# Shaping a nanobody against an Enterobacterales hemagglutinin

The target is a hemagglutinin from Enterobacterales, possibly a single domain of the protein.

Target sequence: MDPLGLSFIDIIGDAAQTTGKKYQGAEIYKITSKVKIGDATFKNGDYFYLDNLHKDHYETFSALDKSKGVFNLDGSYNERKSGKAAKRKGPGC

Its site spans a helix (D10, I11), a strand (V35, K36, I37) and loops (including L4, L6, D14, G38 and D39). The binder is a 125-residue nanobody, numbered sequentially rather than by an antibody scheme.

Starting binder: QVQLQESGGGLVQPGGSLRLSCAASGFTSSLKMVGWFRQAPGKEREFVAASFRKSGRTNYADSVKGRFTISTDNAKNTVYLQMNSLNSGDTAVYYCAALTVLDYYYRRPETYDYWGQGTQVTVSS

Structure prediction before any mutation:
């Protein structure tokens, strides 16, 4: 059972809009209003996409292309993938 | 500052219906979400339903899904909770609440910035 009755896209999608741009086939979404997920706060200019390889997590980034973490489809923070993502810059949106 | 005022509570027989209203006033353009919570005697305040103001999407606690409907009248800055097929487990004080920053944990009462005073719903057997 979803512990909060909500998926990642259910709440963050209300704070975001499509950019019309893609990264490796994945639609890039841009955050347009502030939203909190756990300890993470997303704000105008942050962006995210669904991983195209396995489609089982979201990659999130600041407007300066710094990773803001990896989130599972259910909205939970993925510690392992986030640790790896912190070493990379985003695709530059 | 936002003020919330609930109304519409009362006594109802099992199987009956009530419609609660939550009128918002003040700086209402800042609101991102309005929710309903309830608290029965001796219990913690629990989530009932919430509405996202931008998308109009709704979310319900499992215990009320299919029986309760949240809706909005933006012209009146009012959110409604239509409660059908009421049973004794629905007896509680119902609270309207609002938040200004979307929060993944919007089903938790501590994430809400503004609260109404509550309205009593009693389902008599």
């Amino acid at each position: 059972m979803d512990p909060l009755g909500l998926s990642f896209i259910d709440i963050i999608g209300d704070a975001a809009q499509t950019t019309g741009k893609k990264y490796q086939g994945a639609e890039i979404y841009k955050i347009t209003s502030k939203v909190k997920i756990g300890d993470a706060t997303f704000k105008n200019g942050d962006y995210f996409y669904l991983d195209n390889l396995h489609k089982d997590h979201y990659e999130t980034f600041s407007a300066l292309d710094k990773s803001k973490g990896v989130f599972n489809l259910d909205g939970s923070y993925n510690e392992r993938k986030s640790g790896k993502a912190a070493k990379r810059k985003g695709p530059g949106c | 500052q936002v003020q919330l005022q609930e109304s519409g509570g009362g006594l109802v027989q099992p199987g009956g219906s009530l419609r609660l209203s939550c009128a918002a006033s003040g700086f209402t353009s800042s609101l991102k979400m309005v929710g309903w919570f309830r608290q029965a005697p001796g219990k913690e305040r629990e989530f009932v339903a919430a509405s996202f103001r931008k998308s109009g999407r709704t979310n319900y606690a499992d215990s009320v899904k299919g029986r309760f409907t949240i809706s909005t009248d933006n012209a009146k800055n009012t959110v409604y909770l239509q409660m059908n097929s009421l049973n004794s487990g629905d007896t509680a004080v119902y609270y309207c609440a609002a938040l200004t920053v979307l929060d993944y944990y919007y089903r938790r009462p501590e994430t809400y910035d503004y609260w109404g005073q509550g309205t009593q719903v009693t389902v008599s057997s």

Initially, the binder's CDR2 loop meets target D10, I11 and D14, while CDR3 pairs its backbone with target K36 and covers nearby hydrophobic residues. All structures and binding outcomes here are computed, not measured. Each design makes substitutions in the reference, the best binder so far.

## 1. R107→Y

What happens when an aromatic ring replaces this CDR3 arginine?

Result: The substitution is predicted to strengthen binding greatly, and this design becomes the reference. Arginine touched target L4 and hydrogen-bonded to its backbone. Tyrosine gives up that bond but rests against target P3 as well as L4, nonpolar neighbors that probably suit a ring. Binder V101, Y104 and Y105 also gain contacts.

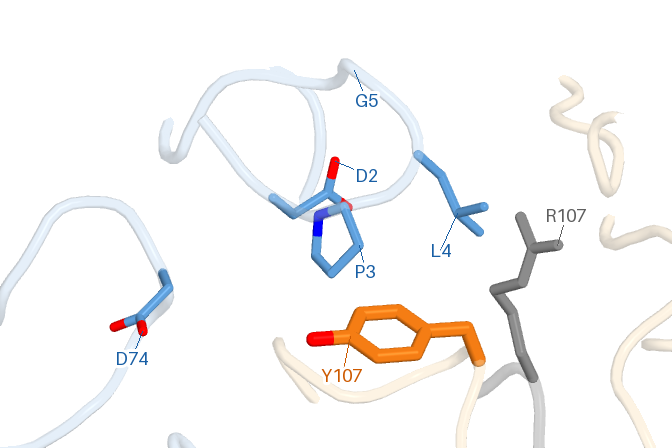
R107→Y near target P3 and L4, with the old side chain gray, the new one orange and target residues blue. Each close-up shows one of several predicted models, with close polar atoms joined by dashes; only those that persist from model to model count as bonds in the text.

## 2. Y104→N

How does a small amide compare with tyrosine in the middle of CDR3?

Result: Predicted binding is about the same, so the reference stays. Asparagine loses several target contacts, including F8 and G75, but keeps I11, I37 and the backbone pairing with K36. Its hydrogen bond to the target G38 backbone, replacing tyrosine's to L73, may offset the lost packing.

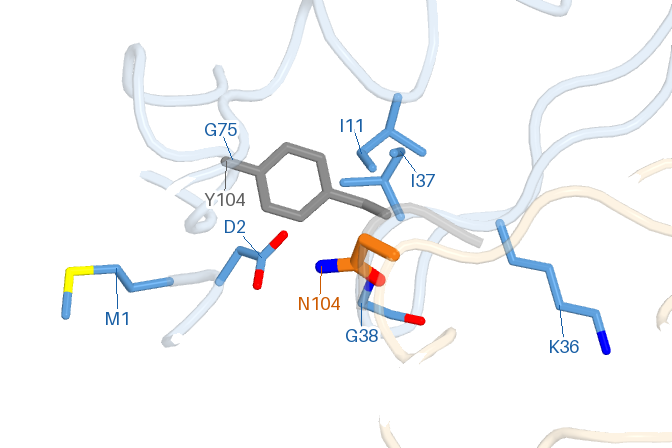
Y104→N among target I11, K36, I37 and G38.

## 3. F52→I + L102→P + Y105→G

What follows from trimming one side chain in CDR2 and two in CDR3?

Result: This design is expected to be a weaker binder. I52 adds contacts with target D10 and D14. P102 keeps target V35 and the K36 pairing but leaves I12 and D14. Glycine loses tyrosine's hold on target I37, G38 and G75, a plausible cost, though no single substitution can be blamed.

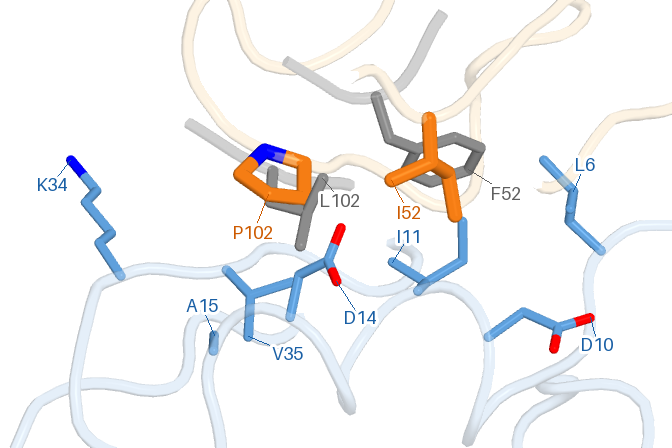
L102→P and F52→I near target I11, D14 and V35.

## 4. F52→I + L102→P + Y107→S

And if the same pair comes with serine at 107?

Result: The combination comes out behind in the prediction. I52 adds target D10 and P102 again loses I12 and D14, while serine abandons P3 and L4. The binder shifts, and its S55 loses hydrogen bonds to target D14. These losses at both ends of the site may add up.

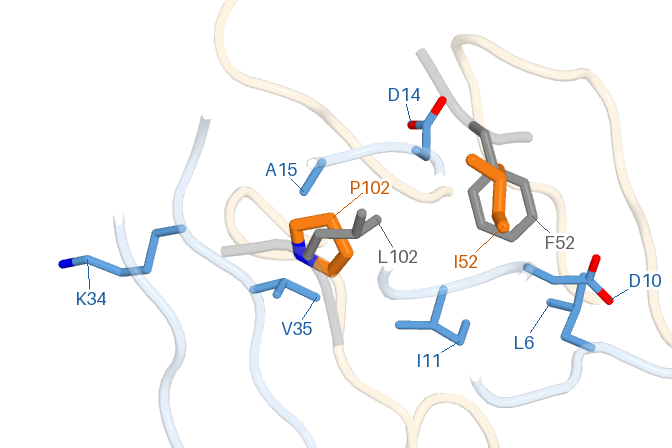
L102→P and F52→I beside target L6, D10, I11 and V35.

## 5. R57→G

What does removing this CDR2 side chain do?

Result: It is predicted to weaken binding. Arginine lay against target L6 and formed a salt bridge with D10, whereas glycine makes no lasting contact. A long, positive side chain seems well matched to this acidic part of the helix.

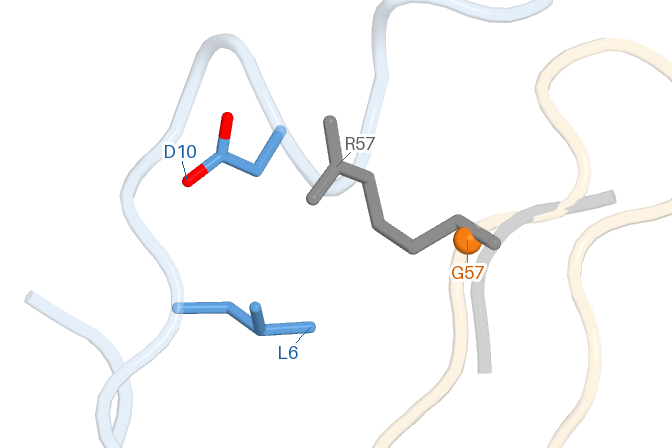
R57→G beside target L6 and D10.

## 6. Y104→N + Y105→R

How does asparagine at 104 fare with an arginine next door?

Result: This design is predicted to bind more tightly and becomes the reference. N104 again bonds to the target G38 backbone. R105 gives up tyrosine's contacts with target I37 and G75 but forms a salt bridge with D39. Since Y104→N alone was neutral, arginine probably supplies the gain, at least alongside N104.

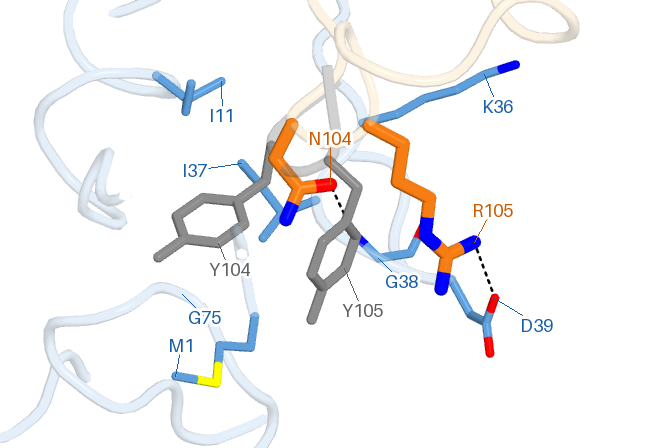
Y104→N and Y105→R near target I37, G38 and D39.

## 7. D103→W + Y106→N

What if CDR3 gains a ring at 103 and loses one at 106?

Result: The exchange is computed to be unfavorable. Tryptophan keeps aspartate's contact with target K36 and adds a hydrogen bond to the G38 backbone. However, Y106 covered target D2, L4, L6 and I11, and asparagine only grazes L6. Uncovering that largely hydrophobic patch may be the cost, though the substitutions are not separated.

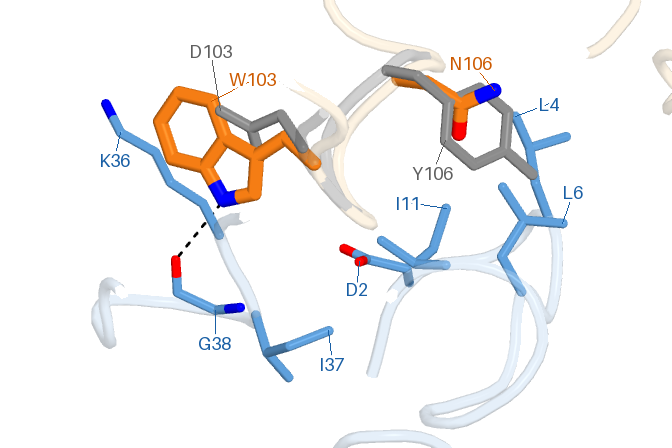
Y106→N and D103→W near target L4, L6, I11 and K36.

## 8. F52→V + R105→K + Y106→E

What comes of replacing two rings and switching the basic residue at 105?

Result: The prediction is essentially level, and the reference stays. Lysine preserves the salt bridge with target D39. V52 loses target L6 and I11, while E106 trades broad packing for target G5, L6 and a hydrogen bond to the L6 backbone. Binder M33 picks up target I11, which may partly compensate.

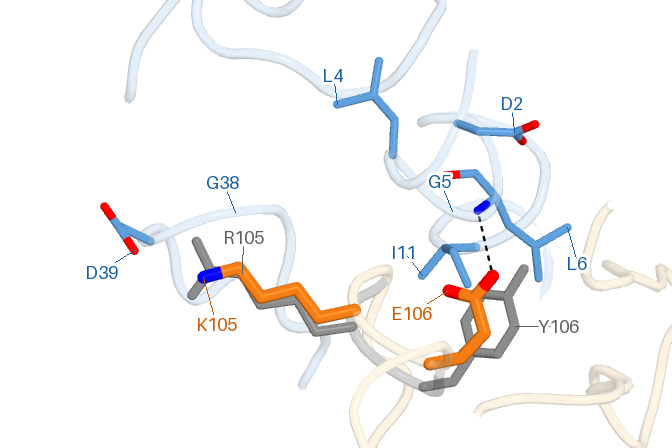
Y106→E and R105→K near target G5, L6 and D39.

## 9. N104→I

How does a hydrophobic residue of similar size behave at 104?

Result: This design is expected to be a much weaker binder. Isoleucine keeps target I11, I37 and the K36 pairing, but its side chain cannot hydrogen-bond to G38. Binder N59 and Y106 lose hydrogen bonds too. Both tyrosine and asparagine bonded to target backbone from here, suggesting that the position needs a polar group.

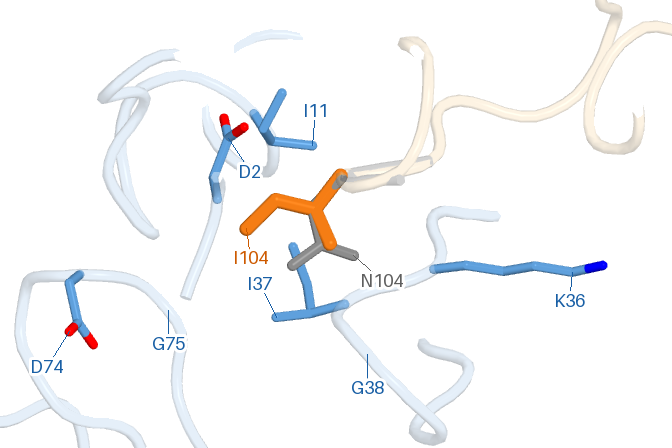
N104→I among target I11, K36, I37 and G38.

## 10. Y107→S

What does serine at 107 do on its own?

Result: The design is predicted to bind more weakly. Serine keeps target L4 and hydrogen-bonds to D2, but loses P3, and binder Y106 loses its own bond to D2. In this setting, the new polar contacts apparently do not repay the ring's packing.

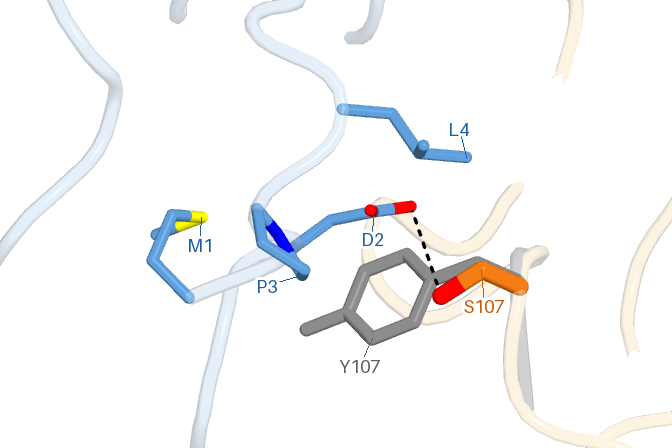
Y107→S beside target D2, P3 and L4.

## 11. V101→G + D103→N + Y107→T

What happens with three substitutions spread along CDR3?

Result: The design comes out far behind in the prediction. The original residues touched target K34 and K36 (from 101), K36 (from 103), and P3 and L4 (from 107). The new binder cannot be placed reliably, so contacts cannot explain the result.

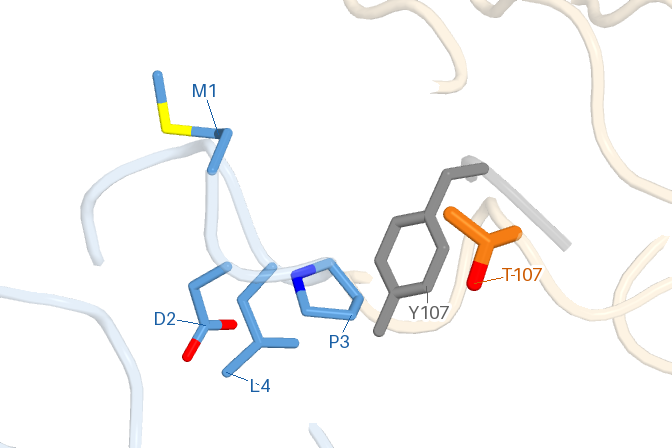
Y107→T with target D2, P3 and L4.

## 12. R57→G + L102→R + R105→K

Can an arginine at 102 stand in for the one at 57, with lysine at 105?

Result: Together these are predicted to weaken binding sharply. R102 forms a salt bridge with target D14 but loses leucine's packing on A15 and V35. K105 keeps target D39, while G57 loses L6 and D10. Removing R57 was already unfavorable alone, and a charge at 102 may add to the cost.

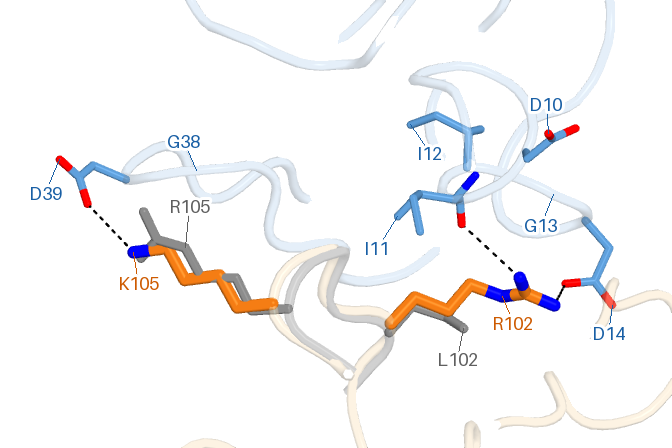
L102→R and R105→K near target I11, D14 and D39.

## 13. F52→I + L102→P + Y107→S

How do the substitutions of design 4 fare with N104 and R105 present?

Result: This time they are predicted to strengthen binding, giving a new reference. I52 trades target D14 for D10. P102 leaves target D14 and A15 but keeps V35 and the K36 pairing, and S107 has no persistent contact. Binder M33, N59 and V101 gain target I11, G5 and V35, respectively.

Serine alone was unfavorable, so I52 and P102 together appear responsible. Proline may stiffen a loop now anchored by N104 and R105, although contacts alone do not explain the reversal.

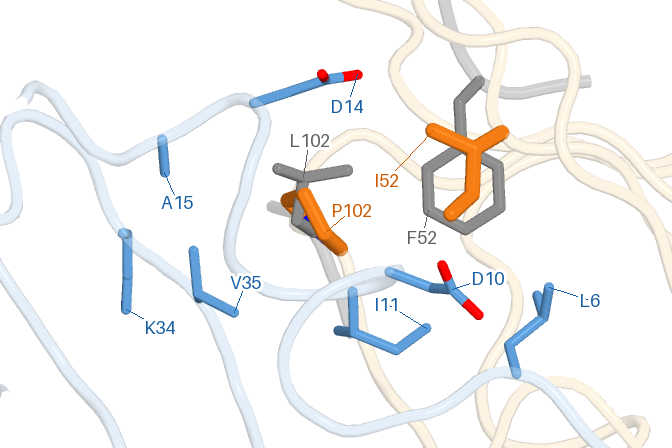
L102→P and F52→I facing target D10, I11 and V35.

## 14. I52→K + P102→Y

What do a charge at 52 and an aromatic ring at 102 bring?

Result: The pair is computed to be strongly unfavorable. Lysine forms a salt bridge with target D10 but leaves L6, and tyrosine adds D14. The binder shifts, undoing the contacts its M33, N59 and V101 had just gained. The longer side chains may prevent a close fit.

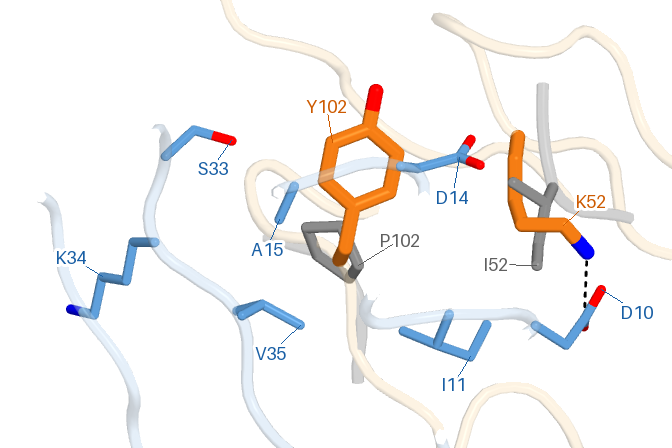
P102→Y and I52→K near target D10, D14 and V35.

## 15. T58→G

What does glycine do at this CDR2 position?

Result: Predicted binding hardly changes, and the reference stays. Threonine and glycine both merely brush target L6, so this side chain probably contributes little.

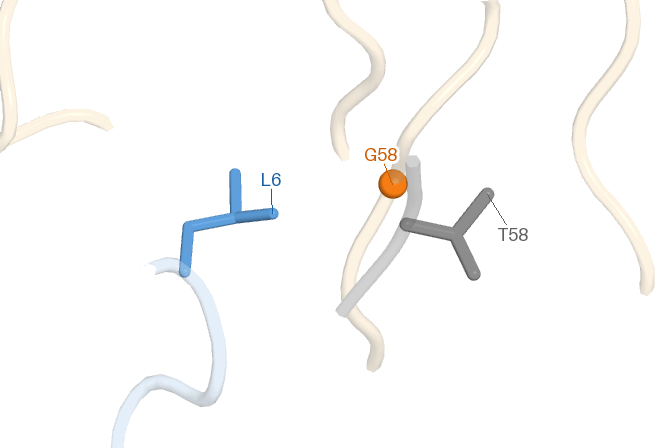
T58→G near target L6.

## 16. R57→Y + Y106→V

What if CDR2 gains a tyrosine while CDR3 loses one?

Result: This design is predicted to bind far more weakly. Y57 touches target L6 and D10 but cannot form arginine's salt bridge. V106 keeps target L6 while losing I11 and the hydrogen bond to the L6 backbone. Either loss could matter, and new bonds from binder N104 to target L6 apparently do not compensate.

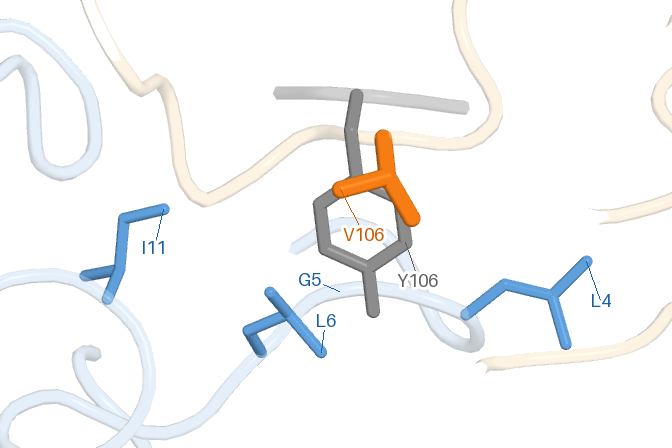
Y106→V beside target L6 and I11.

## What this target wants

Design 13 is the best overall and is predicted to bind much more tightly than the start. It carries F52→I + L102→P + Y104→N + Y105→R + R107→S.

Final binder: QVQLQESGGGLVQPGGSLRLSCAASGFTSSLKMVGWFRQAPGKEREFVAASIRKSGRTNYADSVKGRFTISTDNAKNTVYLQMNSLNSGDTAVYYCAALTVPDNRYSRPETYDYWGQGTQVTVSS

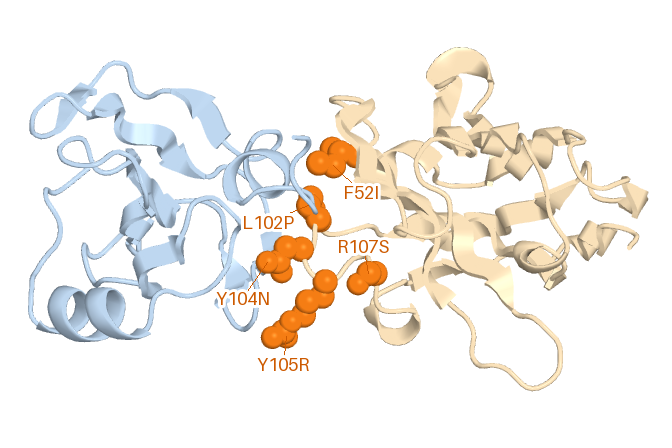
The final complex, with the target pale blue, the binder pale orange and side chains that differ from the start as orange spheres.

The predictions favor a CDR3 whose backbone pairs with target K36 at binder positions 102 and 104, flanked by positive charges: binder R57 for target D10, and binder R105 (perhaps lysine) for target D39. Position 104 does best with a side chain that can hydrogen-bond to target backbone. Tyrosine at 106 covers target L6 and I11, although glutamate was tolerated in one combination.

Compact, nonpolar I52 and P102 are favored together once N104 and R105 are present. Without that pair, position 107 prefers tyrosine against target P3 and L4.

The predictions argue against removing R57, placing isoleucine at 104, or combining long side chains such as K52 and Y102. A new salt bridge does not guarantee a gain, and substitutions that are unfavorable in one binder can be favorable once their neighbors change.